# Supplementary Note: Covering a Tryptophan-Centred Patch on an IrrE-like Domain

## The chemical problem

The target is an IrrE N-terminal-like domain-containing protein from Acidobacteriota. The site poses a mixed problem: a greasy patch built around an exposed tryptophan has to be covered, while the lysine, arginines and glutamate around it have to be satisfied or avoided. The binder is a 65-residue helical minibinder. Everything reported here, structures and effects on binding alike, is computed; nothing has been measured.

Target sequence: MFSDPLVTKLADFVRSVGIGVEACSIDWKSRFPGLDIRQGAVLVDESRLLHPGNILHEAGHIAVHDPVRRCEPKFSPTKGEEMSALAWSYAAAMHLGLGAELVFYPGSFTGWATALVENFVEGRYLGVPLLQRYGMAVEPRLAAERGVQPFPHMLRWVR

Starting binder sequence: MKTREELIEIIEKLIEKLKARGEKDSADMTSGFYEAAKEVENDDMLSDLYKLIQSIPELKKLLEE

Co-folded model of the target and the binder:
């Protein structure tokens, strides 16, 4: 159980698409403060969580990861998966009616956050190529041709 | 309008410059978007990456060198 309504909202969404979210203590070096991935689930230590939007980023990694290897003990995403998880997290924020700065917060992505927000607002949805390859989304310039709603609408949330 | 081949050459050269300068984080970010963009038959994705690069002043300067 989480005390922050925003954390609860994000966790509930992630669970709603079939990805586990587990509250626990994280006292090891983790992927982000208060967050890690274990066997296809997002681990959350709310007391150490600095940026709640990273729940969506970690869920995005699980969502785009190879389903055969998703539950392996060690999580080691490819560069393409990292970029696709970035796009996934944006789509989740939009679906929830939240702002892009939730997932592209100041200082995130090695200082590229402002450029990412600007480009996503302008409809340049970087990182979408793997989502598209996996049938999870279609970028706007192709969506009408394929008769589907365009990204950031998701055709499916999990690979 | 730049062709797919021109964009590939430009972006690969930028990645090489970033690596040579020890800019590991920017090289990793650029190469990640680049490899993802190359996986689809849609030149617009490479054009979008090029526009992102131009929106980051430090990267734009390297394109001009």
């Amino acid at each position: 159980m989480f005390s922050d309504p925003l954390v609860t909202k994000l966790a509930d969404f992630v669970r709603s698409v079939g990805i586990g979210v587990e509250a626990c203590s994280i006292d090891w070096k983790s992927r982000f403060p208060g967050l890690d991935i274990r066997q296809g689930a997002v681990l959350v230590d709310e007391s150490r969580l600095l940026h709640p939007g990273n729940i969506l980023h970690e869920a995005g990694h699980i969502a785009v990861h190879d389903p055969v290897r998703r539950c392996e003990p060690k999580f080691s995403p490819t560069k393409g998966e990292e970029m696709s998880a970035l796009a996934w997290s944006y789509a989740a924020a939009m679906h929830l009616g939240l702002g892009a700065e939730l997932v592209f917060y100041p200082g995130s992505f090695t200082g590229w956050a402002t450029a990412l927000v600007e480009n996503f607002v302008e409809g340049r949805y970087l990182g979408v190529p793997l989502l598209q390859r996996y049938g999870m989304a279609v970028e706007p310039r192709l969506a009408a041709e394929r008769g589907v709603q365009p990204f950031p609408h998701m055709l499916r949330w999990v690979r | 309008m730049k062709t797919r081949e021109e964009l590939i050459e430009i972006i690969e050269k930028l990645i090489e410059k970033l690596k040579a300068r020890g800019e590991k984080d920017s090289a990793d970010m650029t190469s990640g978007f680049y490899e993802a963009a190359k996986e689809v038959e849609n030149d617009d994705m490479l054009s979008d990456l090029y526009k992102l690069i131009q929106s980051i002043p430090e990267l734009k300067k390297l394109l001009e060198e």

The target's Met83, Leu86, Trp112, Leu116 and Leu126 form the greasy centre, with Pro129 and Leu130 extending it. Lys79, Arg124, Arg133, Arg141 and Glu139 supply charge around it. In the starting model, binder Phe33 on helix 2 fills the centre, Leu52 on helix 3 and Ile56 in the following loop flank it, and binder acids meet the arginines. Each mutant below carries two swaps and is compared with the incumbent, the best design so far.

## The greasy centre and its flanks

The M45R/I56A mutant is expected to reduce affinity sharply, so the starting design remains the incumbent. There, Met45 on helix 3 lies against the target's Val128, Pro129 and Glu139, and Ile56 covers Trp112 and Ala115. The mutant has no reliably modelled placement, so its new contacts cannot be read. Losing greasy bulk at both positions may contribute, but the two swaps are not separated.

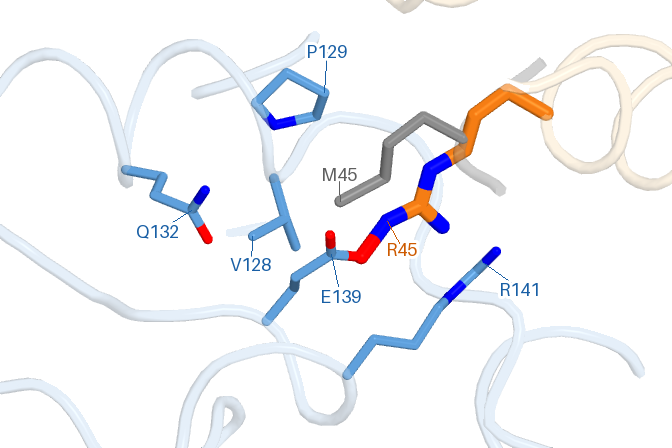
M45R beside the target's Val128, Pro129, Gln132, Glu139 and Arg141; the old side chain is gray, the new one orange and the target's residues blue. These views use one predicted model apiece and draw its polar contacts as dashes; the text goes by what most predictions agree on, which may be fewer bonds.

With G32D on helix 2 and L49F on helix 3, the mutant is expected to reduce affinity, and the incumbent stands. Gly32 lies at the edge of the target's Lys79 and Met83; Asp32 only grazes Lys79. Residue 49 skims Leu126 either way. Elsewhere, binder Asp25 loses Thr110, Ser31 loses its hydrogen bond to Lys79, and Phe33 loses Leu116. Adding a charged side chain where glycine had none may disturb this tight stretch, though the contacts do not prove it.

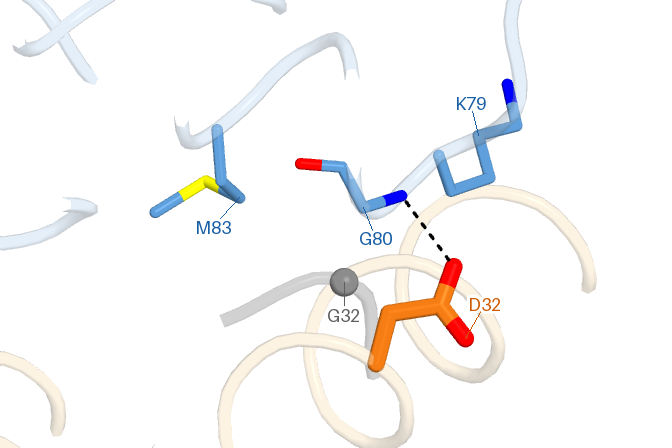
G32D beside the target's Lys79, Gly80 and Met83.

F33Y and I56V together are expected to reduce affinity by a large margin; neither is kept. Phe33 sits in the greasy centre, touching the target's Met83, Leu86, Trp112, Leu116, Leu126 and Gly127. Tyr33 keeps only Met83, Leu126 and Gly127, while Val56 retains Trp112 but gives up Ala115. The likeliest reason is that tyrosine's polar hydroxyl suits this nonpolar pocket poorly.

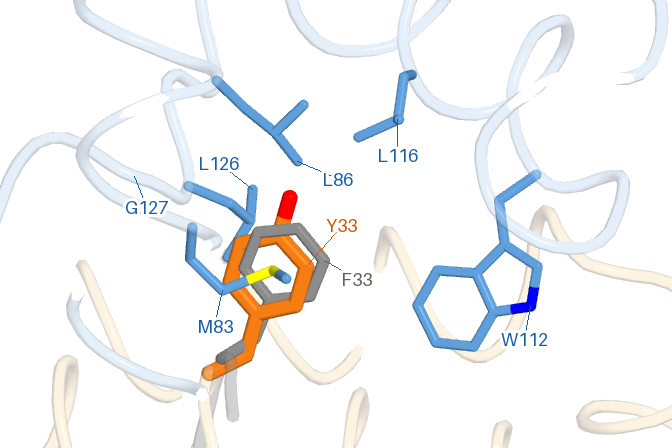
F33Y among the target's Met83, Leu86, Trp112, Leu116, Leu126 and Gly127.

## Helix 3 between tryptophan and arginine

The D48S/L52K mutant is expected to leave affinity about unchanged, and the incumbent is retained. Asp48 contacts the target's Arg124 and forms a salt bridge with Arg141; Ser48 makes no lasting contact. Leu52 covers Trp112, Ala115, Asn119 and Leu126, whereas Lys52 keeps Ala115 and pairs with Glu118. The whole binder also shifts, with Met29 gaining Leu86 and Leu116. The new charge pair and these greasy contacts may offset what is lost.

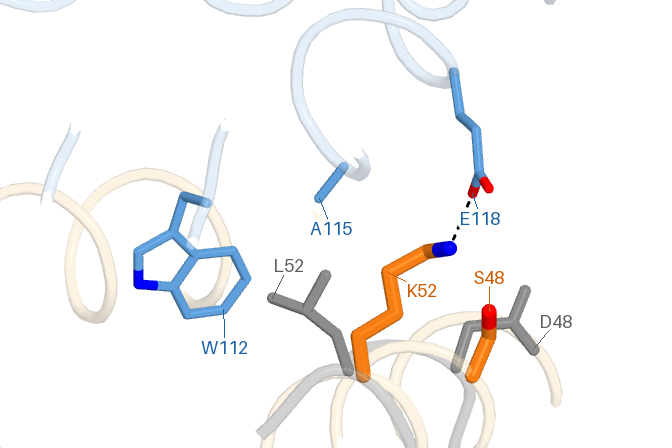
D48S and L52K near the target's Trp112, Ala115 and Glu118, with the old binder laid onto the new pose.

T30I on helix 2, paired with L52I, is expected to reduce affinity strongly, so both swaps are dropped. Thr30 only brushes the target's Trp112; Ile30 rests fully against it. Ile52 keeps Asn119 and Leu126 and gains Arg124, but loses Trp112 and Ala115. Binder Phe33 also loses Trp112 and Gly127. The extra bulk of Ile30 may crowd Phe33 away from the tryptophan.

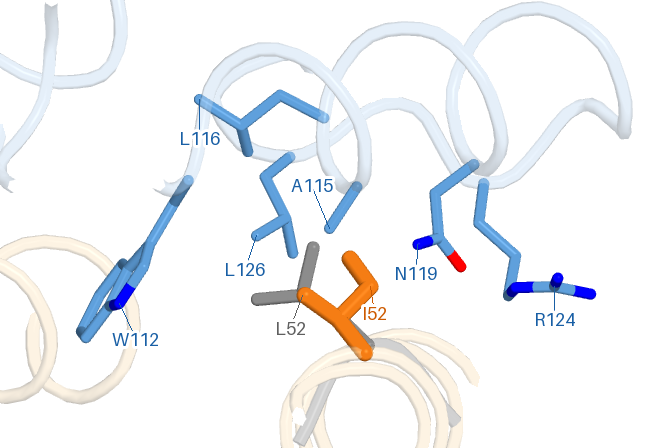
L52I among the target's Trp112, Ala115, Leu116, Asn119, Arg124 and Leu126.

## The two ends of helix 2

S26E and E39A, near opposite ends of helix 2, are together expected to enhance affinity greatly; both are carried forward in the new incumbent. Ser26 grazes the target's Trp112, while Glu26 contacts both Thr110 and Trp112. Glu39 touches Leu130 and pairs with Arg133; Ala39 gives up that salt bridge and lies against Pro129 and Leu130. Binder Glu35 also gains Lys79 and Gly80. A small nonpolar residue may suit the proline-leucine surface better, but this mutant cannot divide the credit.

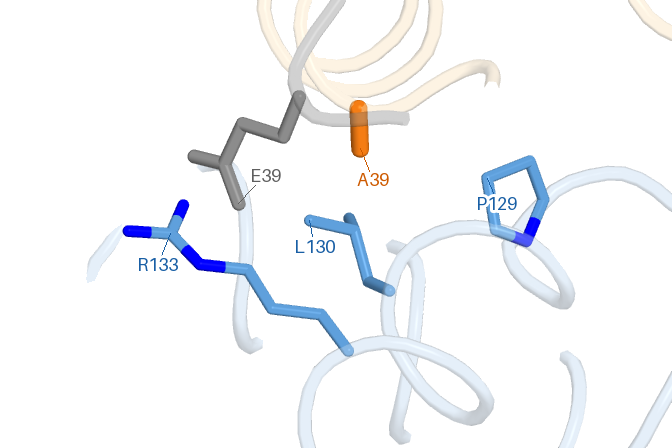
E39A beside the target's Pro129, Leu130 and Arg133.

The A39R/N42M mutant is expected to reduce affinity severely, leaving the incumbent in place. Ala39 loses its contacts with the target's Pro129 and Leu130 when it becomes Arg39, which instead faces the like charge of Arg133. In the loop, Asn42 gives up a hydrogen bond to Glu139, and Met42 merely skims that residue. Repulsion between the two arginines is a plausible cause, with the lost hydrogen bond a possible second.

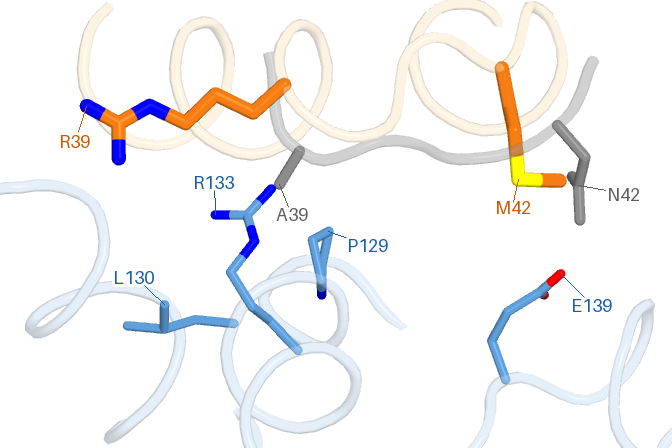
A39R and N42M near the target's Pro129, Leu130, Arg133 and Glu139.

## The loop side and its neighbours

For E26S with M45E, affinity is expected to stay roughly level, and the incumbent is unchanged. Ser26 keeps the target's Trp112 and hydrogen-bonds to Thr110. Glu45 loses Val128 and Pro129 and sits near the like charge of Glu139, yet gains a hydrogen bond to Gln132. That polar contact may compensate for the repulsion and the lost greasy contact.

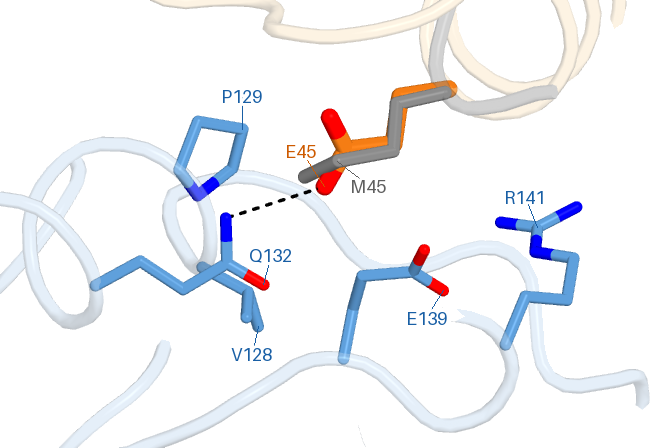
M45E among the target's Val128, Pro129, Gln132, Glu139 and Arg141.

V40Y in the loop, with I56V, is expected to make little difference to affinity; the incumbent keeps Val40 and Ile56. Val40 touches the target's Pro129. Tyr40 keeps that contact and adds Gln132, with hydrogen bonds to Gln132 and Glu139. Val56 still covers Trp112. Meanwhile binder Met29 loses Met83, and Glu35 loses Lys79 and Gly80, so new polar contacts may simply be balanced by losses on helix 2.

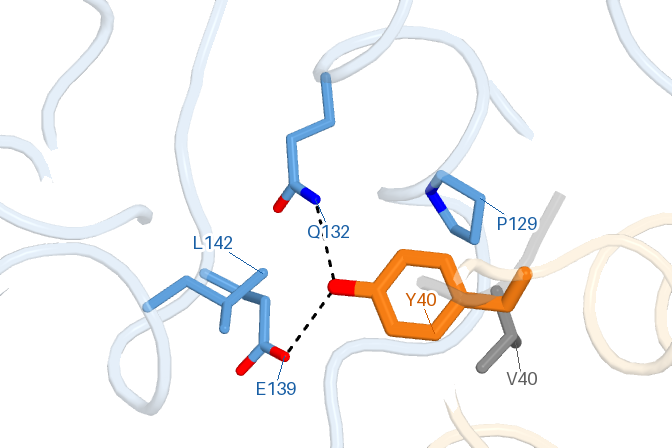
V40Y beside the target's Pro129, Gln132, Glu139 and Leu142.

## The charged rim and the helix ends

The D28V/K51P mutant is expected to reduce affinity heavily and is set aside. Asp28 on helix 2 rests against the target's Lys79, which Val28 scarcely reaches. Lys51 on helix 3 lies along Arg124, and Pro51 all but loses it. Proline generally fits poorly within a helix, so K51P may disturb helix 3, but D28V could also contribute.

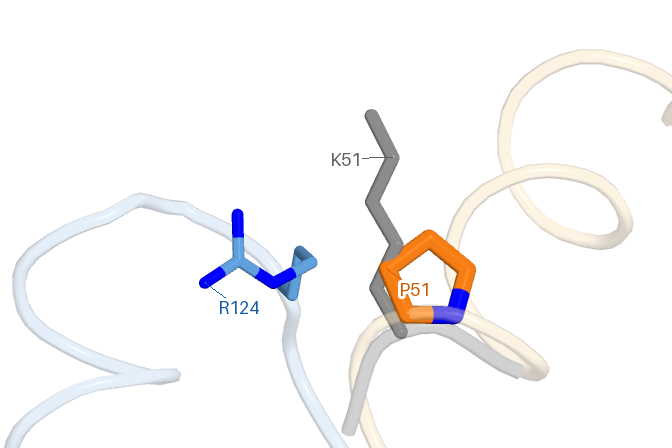
K51P beside the target's Arg124.

E35S and E41T are jointly expected to reduce affinity by a wide margin, and the incumbent holds. Glu35 on helix 2 contacts the target's Lys79 and Gly80, and Glu41 in the loop hydrogen-bonds to Gln132. Neither Ser35 nor Thr41 makes a lasting contact. Ala39 also loses Pro129 and Leu130. The shorter, uncharged replacements probably cannot fill the acids' roles, though which loss matters more is unknown.

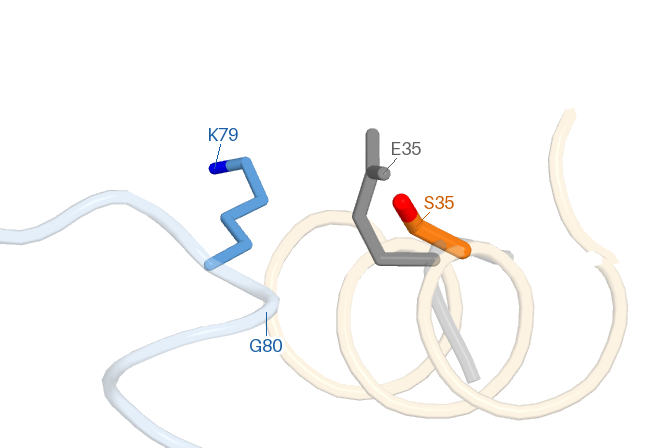
E35S beside the target's Lys79 and Gly80.

D28P paired with L59I on helix 4 is expected to reduce affinity markedly; neither swap is adopted. Asp28 gives up the target's Lys79 and Leu59 gives up Trp112, with no lasting contact from either replacement. Binder Phe33 loses Met83 as well. Proline within helix 2 may distort the helix, but the separate cost of L59I remains unresolved.

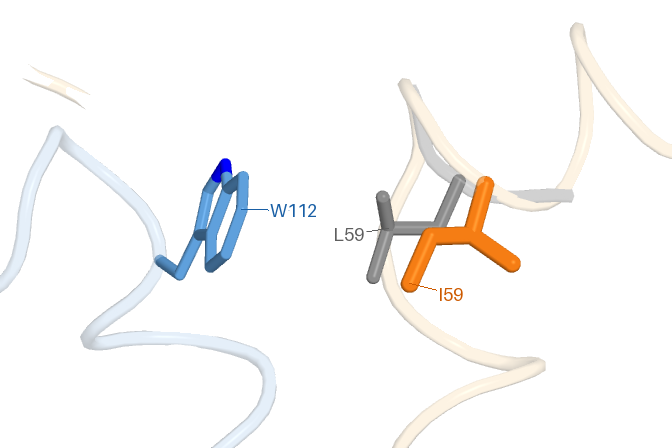
L59I beside the target's Trp112.

## The tryptophan edge and helix 3

The E26S/E58M mutant is expected to hold affinity nearly constant, so the incumbent keeps both glutamates. Ser26 hydrogen-bonds to the target's Thr110 and still touches Trp112. On helix 4, Met58 only skirts Trp112, just as Glu58 does. Serine's polar contact may stand in for that of the longer glutamate.

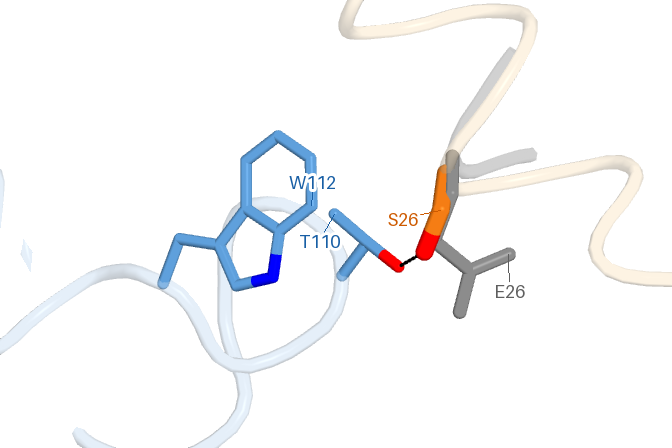
E26S beside the target's Thr110 and Trp112.

D48A and L52M on helix 3 are expected to reduce affinity drastically, and the incumbent persists. Ala48 loses the target's Arg124 and the salt bridge with Arg141. Met52 keeps Asn119 and Leu126 while adding Trp112, Ala115 and Leu116. The lost acid is a tempting explanation, but D48S with L52K also loses it at little predicted cost, in a shifted pose. The contacts therefore do not settle the cause.

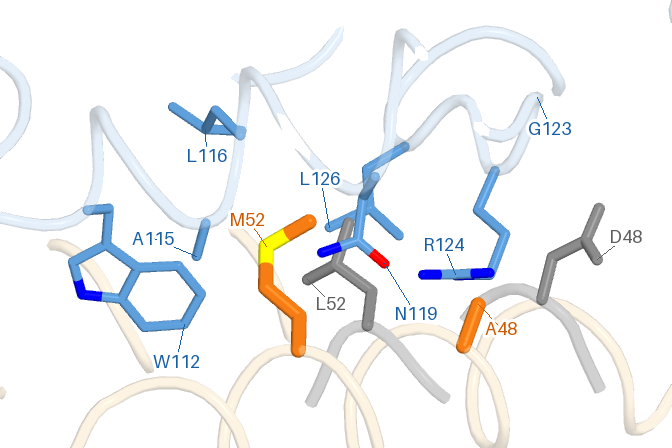
D48A and L52M among the target's Trp112, Ala115, Leu116, Asn119, Gly123, Arg124 and Leu126.

## The middle of helix 2 and the outer contacts

With A36V on helix 2 and D44G at the start of helix 3, the mutant is expected to enhance affinity, and both swaps enter the new incumbent. Ala36 lightly touches the target's Leu126, Pro129 and Leu130; Val36 presses against Met83, Leu126 and Pro129. Asp44 contacts Arg141, which Gly44 only grazes. The backbone of binder Lys38 gains a hydrogen bond to Arg133. Valine's larger nonpolar side chain plausibly helps, but D44G is not tested separately.

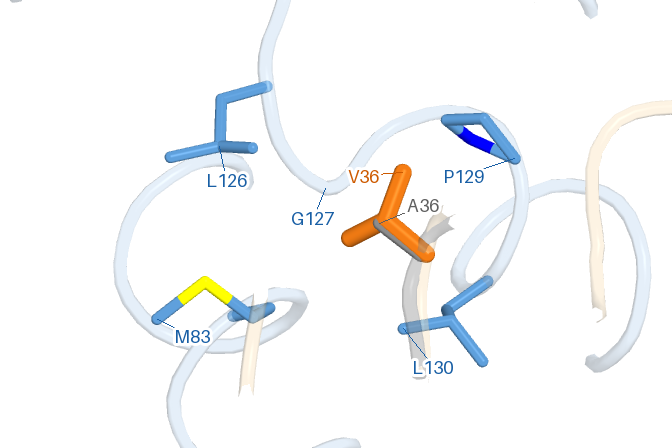
A36V among the target's Met83, Leu126, Gly127, Pro129 and Leu130.

D25T and D28W, both on helix 2, are expected to leave affinity essentially as it was; neither replaces the incumbent's residue. Asp25 skims the target's Thr110, while Thr25 makes fuller contact. Trp28 keeps Lys79 and adds Glu82. The large aromatic may preserve enough contact with lysine to make up for the missing acid.

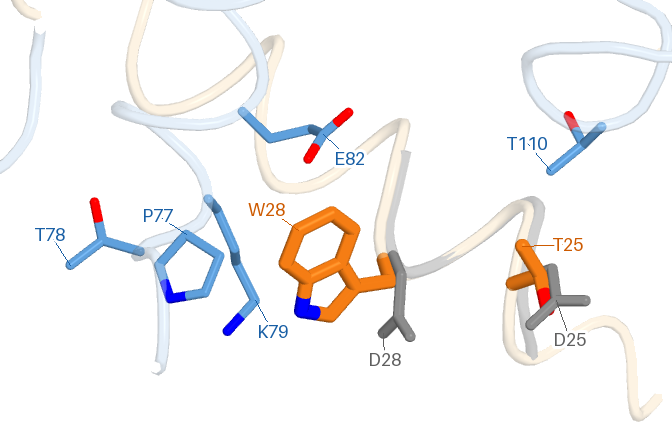
D25T and D28W near the target's Pro77, Thr78, Lys79, Glu82 and Thr110.

The V40I/E58D mutant is expected to have little effect on affinity, and the incumbent remains. Ile40, like Val40, covers the target's Pro129. Asp58 gains a hydrogen bond to Trp112, where Glu58 only skims it. Yet the Lys38 backbone loses Arg133 and binder Glu41 loses Gln132. These gains and losses may roughly cancel.

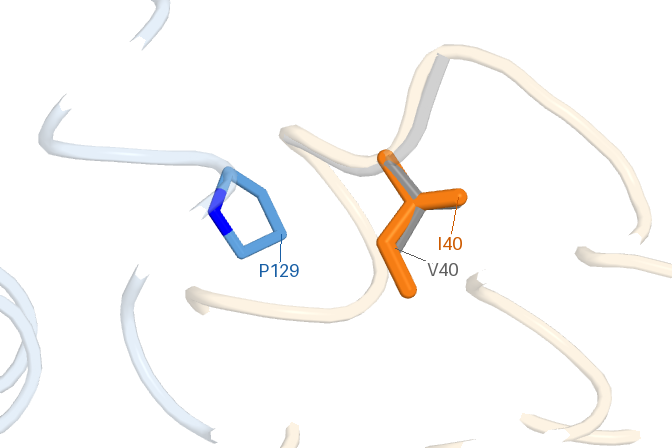
V40I beside the target's Pro129.

## The resulting design

The best design overall carries S26E, A36V, E39A and D44G, and is expected to enhance affinity greatly relative to the start.

Final binder sequence: MKTREELIEIIEKLIEKLKARGEKDEADMTSGFYEVAKAVENDGMLSDLYKLIQSIPELKKLLEE

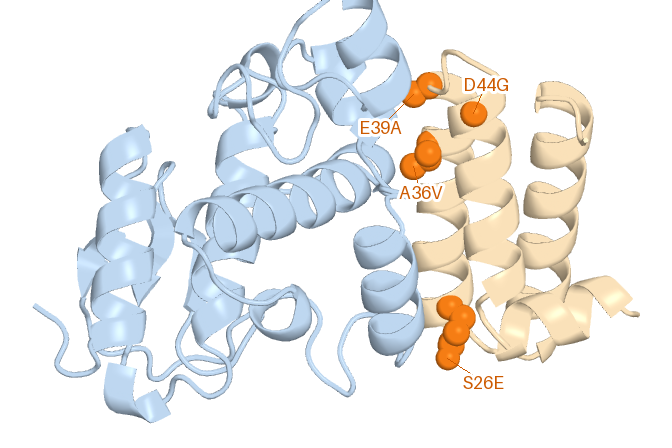
The whole final complex, with the target pale blue, the binder pale orange and the side chains that differ from the start shown as orange spheres.

## What this target wants from a binder

The predictions favor a nonpolar face on helix 2. Keep Phe33 in the pocket formed by the target's Met83, Trp112 and Leu126; tyrosine is a doubtful substitute. Valine at 36 and alanine at 39 suit the neighbouring Pro129 surface, while arginine at 39 risks repulsion from Arg133. These lessons come from paired swaps, so they remain provisional.

At the Lys79 end, Glu35 looks worth keeping. Position 28 appears to need a side chain that maintains contact with the lysine: aspartate and tryptophan do, while the valine and proline mutants fare badly. Position 26 accepts glutamate or serine with little predicted difference, which hints, without proving, that E39A matters more in the mutant that introduced both.

On helix 3, leucine at 52 and aspartate at 48 are the safer choices, although the lysine-serine pair is tolerated in a shifted pose. Position 45 tolerates glutamate; its arginine mutant fails alongside I56A. In the loop, valine, isoleucine and tyrosine all serve at 40, and isoleucine or valine can cover Trp112 from 56. Residue 58 is permissive. Above all, avoid proline within the helices, polar groups in the greasy centre and extra positive charge beside Arg133.